# Antibody Fv design against an unannotated Actinomycetota protein

Target, an unannotated Actinomycetota protein (possibly a single domain of it): MDCADCQEQVHEYLQREVNEDLAAAITAHIANCDHCEDLYATEDQLNKVIRESCETQTPEQVIEKIRQHIAELG

Starting Fv, with heavy (HC) and light (LC) chains each numbered sequentially: VH: EVQLVESGGGLVQPGGSLRLSCATSGFTDDGQRESWVRQAPGKGLVWIGEVRLSDGGTNYTPSLKDQFTISRDNAKNTLYLQMNSLRAEDTAVYYCTRLTIEITPGRLRKPPYWGQGTLVTVSS VL: DIQMTQSPSSLSASVGDRVTITCRASQDVGYNLNWYQQKPGKAPKLLIYYARSLESGVPSRFSGSGSGTDFTFTISSLQPEDIATYYCQQGHTPPRTFGQGTKLEIK

The predicted pose of the binder on its target:
């Protein structure tokens, strides 16, 4: 597994759709690649923030965050 | 059960040398890095250096790298710290640590494991 | 080298108080910031990893926040057993430097 392959798997990892073989390959790569470790840690922390927002915020608050994000994209 | 056990500490004269050992056991994963950290009496934690378990690559705190050498015997699961030209300021408790990487779906952890430390006293 | 500056160096607070300790990195460390608790005669104990994640078995009164260069560690309601020295450590780039520590005492 190279860096490009590992980076492509991050969303499958967050969606919990990674089988045992793929999880082992990701683990081995991250043990040797600081960039991919940082990517996965960052995405994991961002996902936690999003999940917590959905659990504690009204639909209007969540929609406003999405609107702000879209506005940033222009 | 996982264990890290430091040994080899003791009293040594200024200018002397000492080799510390850290025996690891009970780990079922390959691990990421093993490191040495020291703490002088009443002072803070100072990171010394590390070895990456996959390839044996090392990194050191720059001011310490001429004095200290880190190595690992993979067959014995033992990390070493070779200390040379010791001075009074090197008096400290020396800890070994090991980082593992744990991935479960949607979760990344990097738990550190610490030994209990071994005291090195540099005194004439 | 990335320097880690903790503030304050020491503090004294009463049981039940909210306690805040800050840690500033001289360069961006992303989320790779740990918080440790150390009691006298003991090895450091990890409380918070990746800036915000609570280690298993650590009470929920402990929390962390921040990313990049500015990080905060909070005890929501100080307990007597929280007497310790607290350290931040960046794990992003060797050398994996510690802050100088914050000594916490209870009045």
């Amino acid at each position: 597994m190279d860096c490009a392959d590992c980076q492509e798997q991050v969303h499958e990892y967050l969606q919990r759709e990674v089988n045992e073989d793929l999880a082992a390959a990701i683990t081995a790569h991250i043990a040797n690649c600081d960039h991919c470790e940082d990517l996965y840690a960052t995405e994991d922390q961002l996902n936690k923030v999003i999940r917590e927002s959905c659990e504690t915020q009204t639909p209007e608050q969540v929609i406003e965050k999405i609107r702000q994000h879209i506005a940033e994209l222009g | 059960e996982v264990q890290l056990v430091e040994s080899g500490g003791g009293l040594v004269q200024p200018g002397g040398s000492l080799r510390l050992s850290c025996a690891t056991s009970g780990f079922t994963d390959d691990g990421q890095r093993e490191s040495w950290v020291r703490q002088a009496p009443g002072k803070g934690l100072v990171w010394i250096g590390e070895v990456r378990l996959s390839d044996g690559g090392t990194n050191y705190t720059p001011s310490l790298k001429d004095q200290f050498t880190i190595s690992r015997d993979n067959a014995k699961n033992t990390l070493y710290l070779q200390m040379n030209s010791l001075r009074a300021e090197d008096t400290a408790v020396y800890y070994c640590t090991r980082l593992t990487i744990e991935i479960t779906p949607g979760r990344l952890r990097k738990p550190p494991y610490w030994g209990q430390g071994t005291l090195v006293t540099v005194s004439s | 080298d990335i320097q880690m500056t903790q503030s304050p160096s020491s503090l004294s607070a009463s049981v039940g108080d909210r306690v805040t300790i800050t840690c500033r990195a001289s360069q961006d460390v992303g989320y790779n910031l740990n918080w440790y608790q150390q009691k006298p005669g003991k090895a450091p104990k990890l409380l918070i990893y990746y800036a915000r994640s609570l280690e298993s078995g650590v009470p929920s009164r402990f929390s962390g926040s921040g990313s990049g260069t500015d990080f905060t560690f909070t005890i929501s309601s100080l307990q007597p057993e929280d007497i310790a020295t607290y350290y931040c450590q960046q794990g992003h780039t060797p050398p994996r430097t510690f802050g100088q520590g914050t000594k916490l005492e209870i009045k």

All structures and binding effects here came from computation rather than experiment.

## HC CDR3 and LC CDR2

Step 1 combined HC G106R with LC Y50V and S53N, and came out behind the starting design in the prediction. HC Gly106 had made a backbone hydrogen bond with target Tyr13. LC Tyr50 had hydrogen-bonded to target Glu37, which valine's side chain cannot do, and LC Ser53 to target Gln45 and Lys48. The variant could not be placed reliably, so the start remained the incumbent.

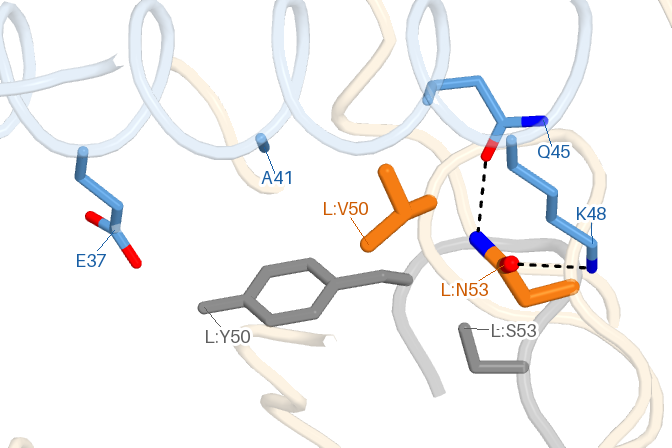
LC Y50V and S53N near target Glu37, Ala41, Gln45 and Lys48, with old side chains gray, new ones orange and target residues blue. In every panel, a dashed line is a polar contact in that particular model; the discussion ignores those that don't recur across predictions.

Step 2, HC T104V, G106I and R107W, was less likely to bind, by the model. HC Thr104 had only grazed target Tyr13, while HC Gly106 and Arg107 had bonded to it through their backbones. Bulky replacements may have distorted the loop, though no dependable pose emerged to show it.

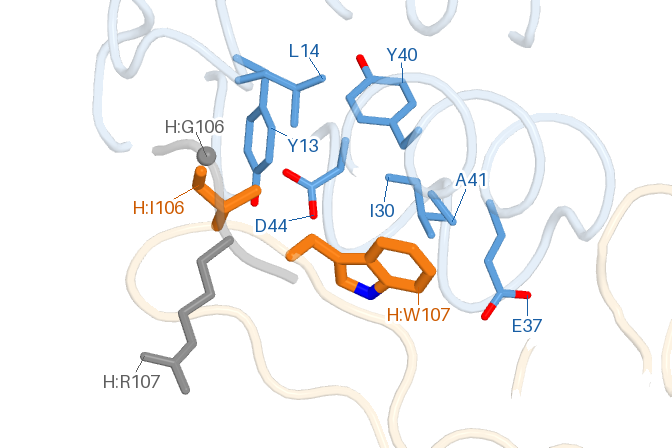
HC R107W and G106I near target Tyr13, Tyr40 and Asp44.

In step 3, HC G106Y and L108F with LC Y50G were expected to hurt. HC Leu108 had lain against target Tyr40 and Ala41, and LC Tyr50 against target Ala41 and Gln45. The pose was again uncertain, but crowding in the HC loop and loss of the LC aromatic ring were plausible causes.

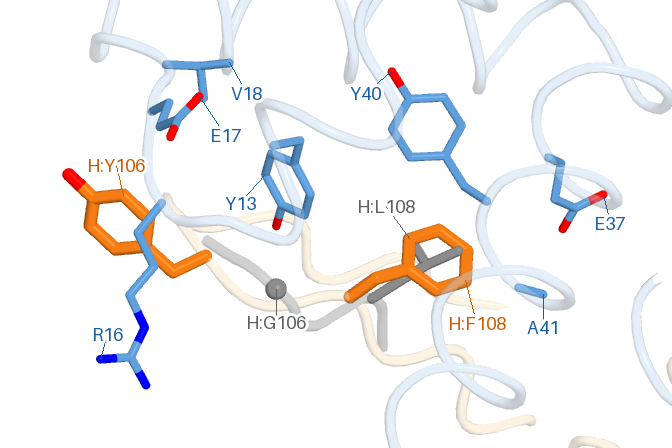
HC L108F and G106Y near target Tyr13, Tyr40 and Ala41.

## LC CDR1 and the sides of HC CDR3

Step 4 paired HC P105G with LC Y31I and was predicted to bind more tightly, becoming the incumbent. LC Ile31 kept the tyrosine's contacts with target Thr42 and Gln45 and added Ala41, while HC Gly105 largely gave up proline's contact with target Arg16. The pose shifted: HC Arg107 gained a salt bridge to target Asp44, despite nearing positively charged Lys48, and HC Arg52 lost its bonds to target Ala31 and Asp34. Smaller side chains may have let the Fv settle differently.

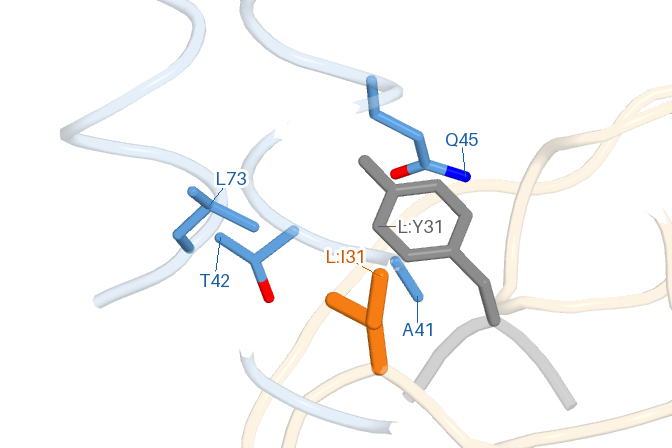
LC Y31I beside target Ala41, Thr42 and Gln45.

With HC Q32L and I103Y plus LC G91S, step 5 fell behind in the prediction. HC Leu32 added packing on target Thr27, HC Tyr103 reached beyond target Tyr13 to Leu14 and Arg16, and LC position 91 stayed marginal. However, HC Arg33 lost its salt bridge to target Asp34, and LC His92 its hydrogen bond to target Asp38. Those polar losses may have outweighed the new packing.

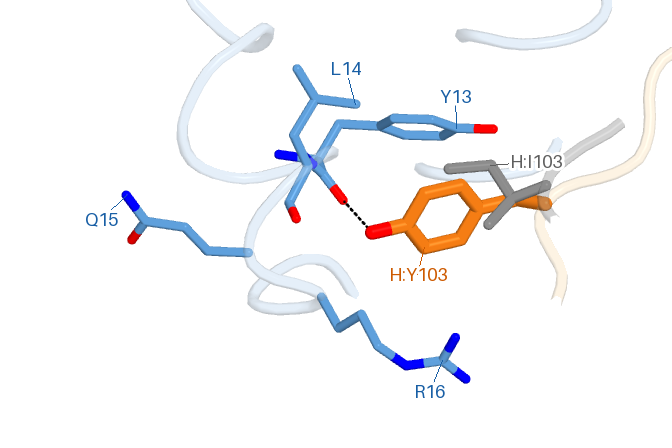
HC I103Y beside target Tyr13, Leu14 and Arg16.

Step 6 introduced HC G106W and K110N with LC R96N, and was predicted to bind more weakly. HC Trp106 rested on target Arg16, which glycine had only brushed. The asparagines removed salt bridges from HC Lys110 to target Glu37 and from LC Arg96 to target Asp34, leaving a hydrogen bond to Glu37. HC Arg33 also lost Asp34. Neutral amides were probably poor partners for this acidic patch.

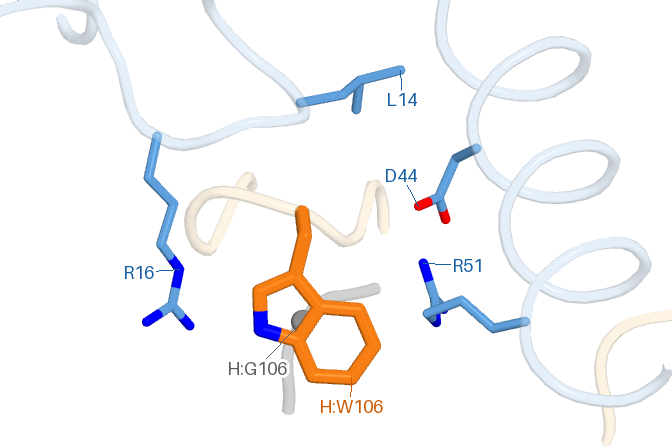
HC G106W near target Arg16, Asp44 and Arg51.

HC D55S and I101V with LC G30S made step 7 more likely to bind, by the model, and all were kept. LC Ser30 packed against target Asp38, where glycine had made no lasting contact. HC Val101 retained target Ile30 but let go of Glu37. HC position 55 stayed out of contact, though removing its negative charge may have suited an acidic target.

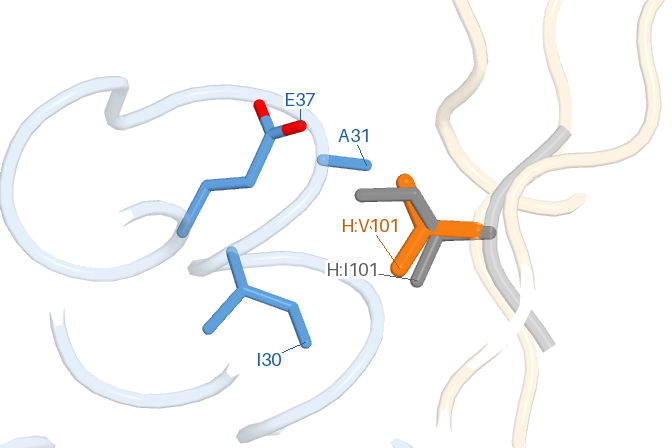
HC I101V near target Ile30, Ala31 and Glu37.

## HC CDR1 and its partners across the interface

Step 8, HC Q32K and S54I with LC R52S, came out far behind the incumbent in the prediction. HC Lys32 packed on target Ala31, which glutamine had only skimmed. HC Ile54 traded serine's hydrogen bond to target Asn32 for contact with Ala28, and HC Gly31 lost its backbone bond to Asn32 too. LC Ser52 hydrogen-bonded to target Gln45, where arginine had packed.

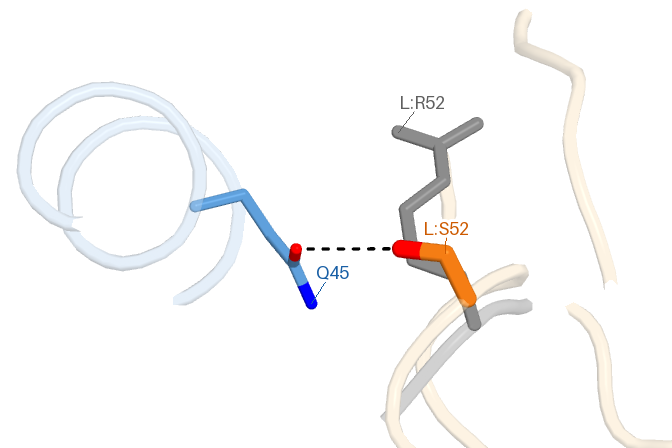
LC R52S beside target Gln45.

Step 9 repeated HC Q32K and LC R52S alone and was also predicted to bind far more weakly. No trustworthy pose showed what became of the contacts with target Ala31 and Gln45. Still, a large drop evidently did not require HC S54I.

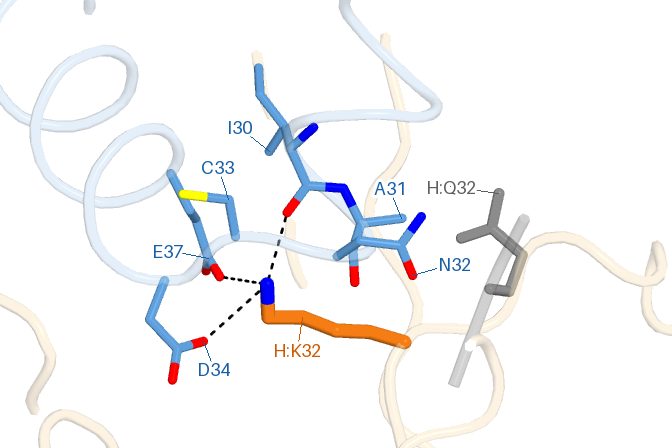
HC Q32K near target Ala31, Asp34 and Glu37.

In step 10, HC Q32K with LC N32G was expected to hurt badly. HC Lys32 gained a salt bridge to target Glu37 and a hydrogen bond to the Ile30 backbone. Meanwhile, LC Gly32 gave up asparagine's hydrogen bonds to target Glu37 and Asp38, and HC Val101 came off target Ile30. Every variant with HC Q32K suffered a large predicted drop, making it the leading suspect, although it was never tested alone.

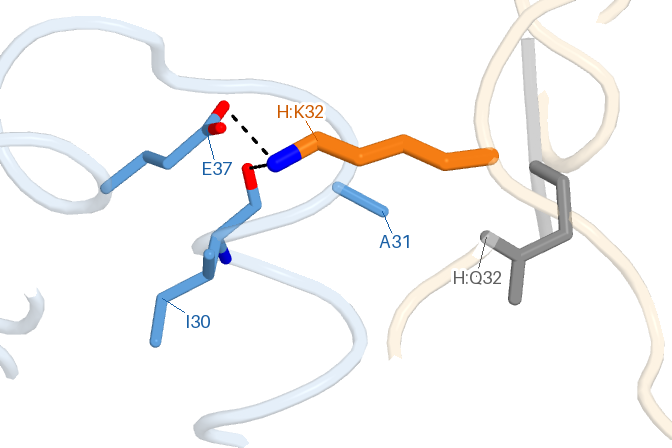
HC Q32K near target Ile30, Ala31 and Glu37, with the old binder overlaid on the new pose.

## The interface rim and central loops

Step 11 brought in HC G57T and P112A with LC T93S, came out ahead in the prediction, and became the incumbent. Neither HC position touched the target steadily before or after, and LC position 93 still only grazed target Asp34. Elsewhere, HC Gln32 gained packing on target Ala31 and a hydrogen bond to Glu37, while HC Gly31 lost its bond to target Asn32. Any benefit was probably indirect, through loop positioning.

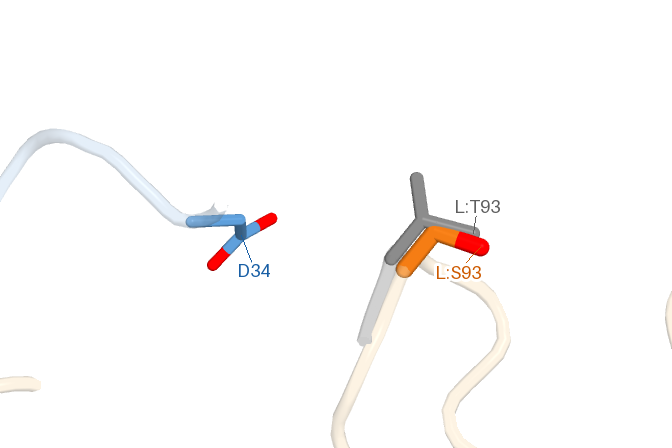
LC T93S near target Asp34.

HC R52K, S54R and R107T left step 12 less likely to bind, by the model. HC Arg52 had by then regained its bonds to target Ala31 and Asp34, whereas lysine held only Asn32. HC Arg54 lost serine's hydrogen bond to target Asn32, and HC Thr107 lost the salt bridge to target Asp44. Arginine's reach and broad charged tip seemed better suited to both aspartates.

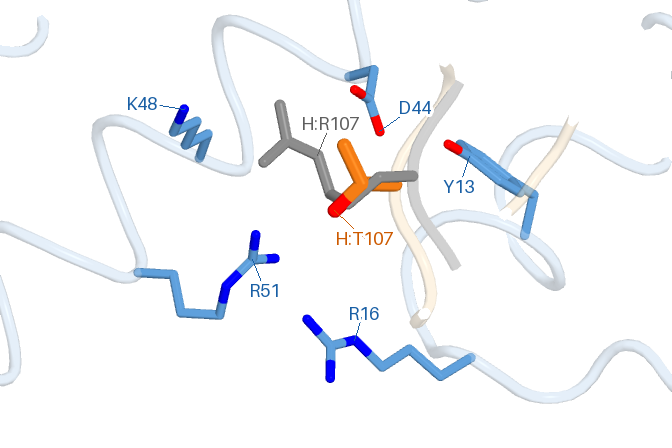
HC R107T near target Tyr13, Asp44 and Lys48.

Step 13, HC E102D, G106I and L108I, was predicted to bind more weakly. HC position 102 had been peripheral, but the backbone bonds from HC Gly106 and Leu108 to target Tyr13 both disappeared. HC Ile108 bonded to target Asp44 instead, and HC Arg107 lost its salt bridge there. Isoleucine branches close to the backbone, which may have changed the loop's shape.

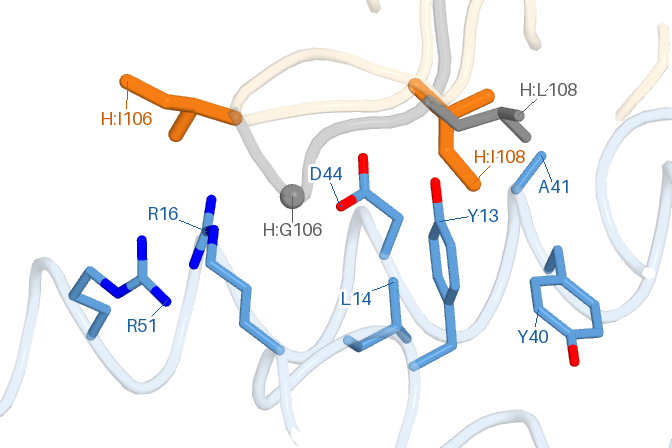
HC L108I and G106I near target Tyr13, Tyr40 and Asp44.

In step 14, HC V101T with LC R96F fell far behind in the prediction. Threonine put a hydroxyl where valine had met hydrophobic target Ile30, and phenylalanine removed the charge paired with target Asp34. Either mismatch could have mattered, and no reliable pose distinguished them.

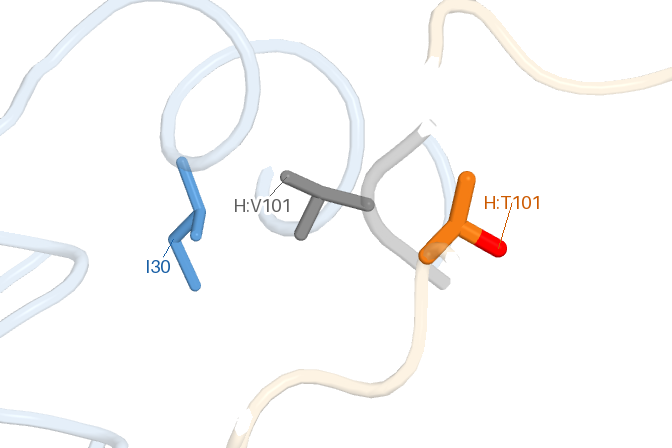
HC V101T beside target Ile30.

Step 15, HC D29S with LC S30R and I31V, came out about level in the prediction, so the incumbent stayed. HC position 29 remained out of contact, LC Arg30 packed on target Asp38 as serine had, and LC Val31 lost target Thr42. HC Ile103 gained target Ala23 and Thr27, perhaps offsetting the packing that HC Arg107 and Leu108 lost on target Asp44.

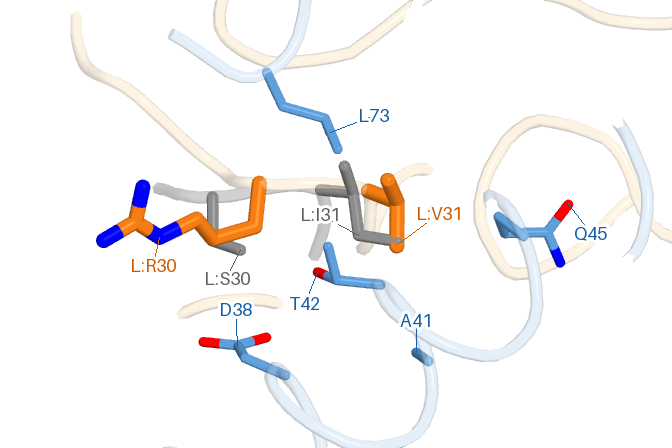
LC I31V and S30R near target Asp38, Ala41, Thr42 and Gln45.

## The whole interface

The best design came from step 11 and was predicted to bind far more tightly than the start, with moderate confidence in its interface. It carried HC D55S, G57T, I101V, P105G and P112A, and LC G30S, Y31I and T93S.

Final sequence: VH: EVQLVESGGGLVQPGGSLRLSCATSGFTDDGQRESWVRQAPGKGLVWIGEVRLSSGTTNYTPSLKDQFTISRDNAKNTLYLQMNSLRAEDTAVYYCTRLTVEITGGRLRKPAYWGQGTLVTVSS VL: DIQMTQSPSSLSASVGDRVTITCRASQDVSINLNWYQQKPGKAPKLLIYYARSLESGVPSRFSGSGSGTDFTFTISSLQPEDIATYYCQQGHSPPRTFGQGTKLEIK

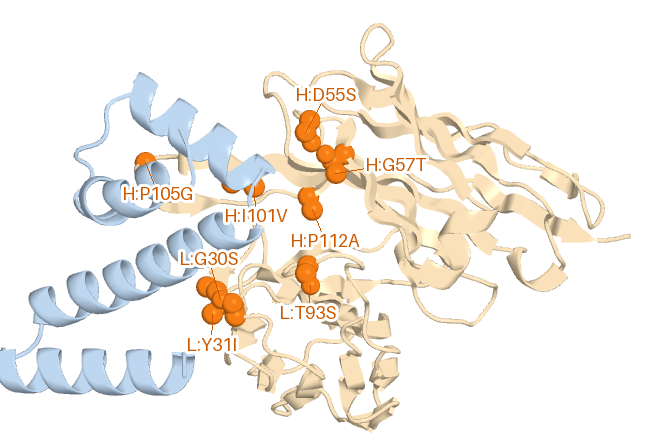
The final complex, with the target pale blue, the binder pale orange and side chains that differ from the start as orange spheres.

Because substitutions always came in groups, individual preferences remained inferences. The predictions favored positive partners for the target's acidic residues: HC Arg52 and LC Arg96 for Asp34, HC Lys110 for Glu37, and HC Arg107 for Asp44. Hydrogen-bonding side chains surrounded them, with HC Gln32, LC Asn32 and LC Tyr50 at target Glu37, LC Asn32 and His92 at target Asp38, and HC Ser54 at target Asn32.

For packing, the predictions favored aliphatic residues: HC Val101 on target Ile30, HC Ile103 on target Tyr13 and Ile26, HC Leu108 on target Tyr40 and Ala41, and LC Ile31 on target Ala41, Thr42 and Gln45. HC Gly106 and Leu108 held target Tyr13 through their backbones. The patterns to avoid, by the model, were bulk at HC 106, lysine at HC 32, and giving up the salt bridges or LC Tyr50.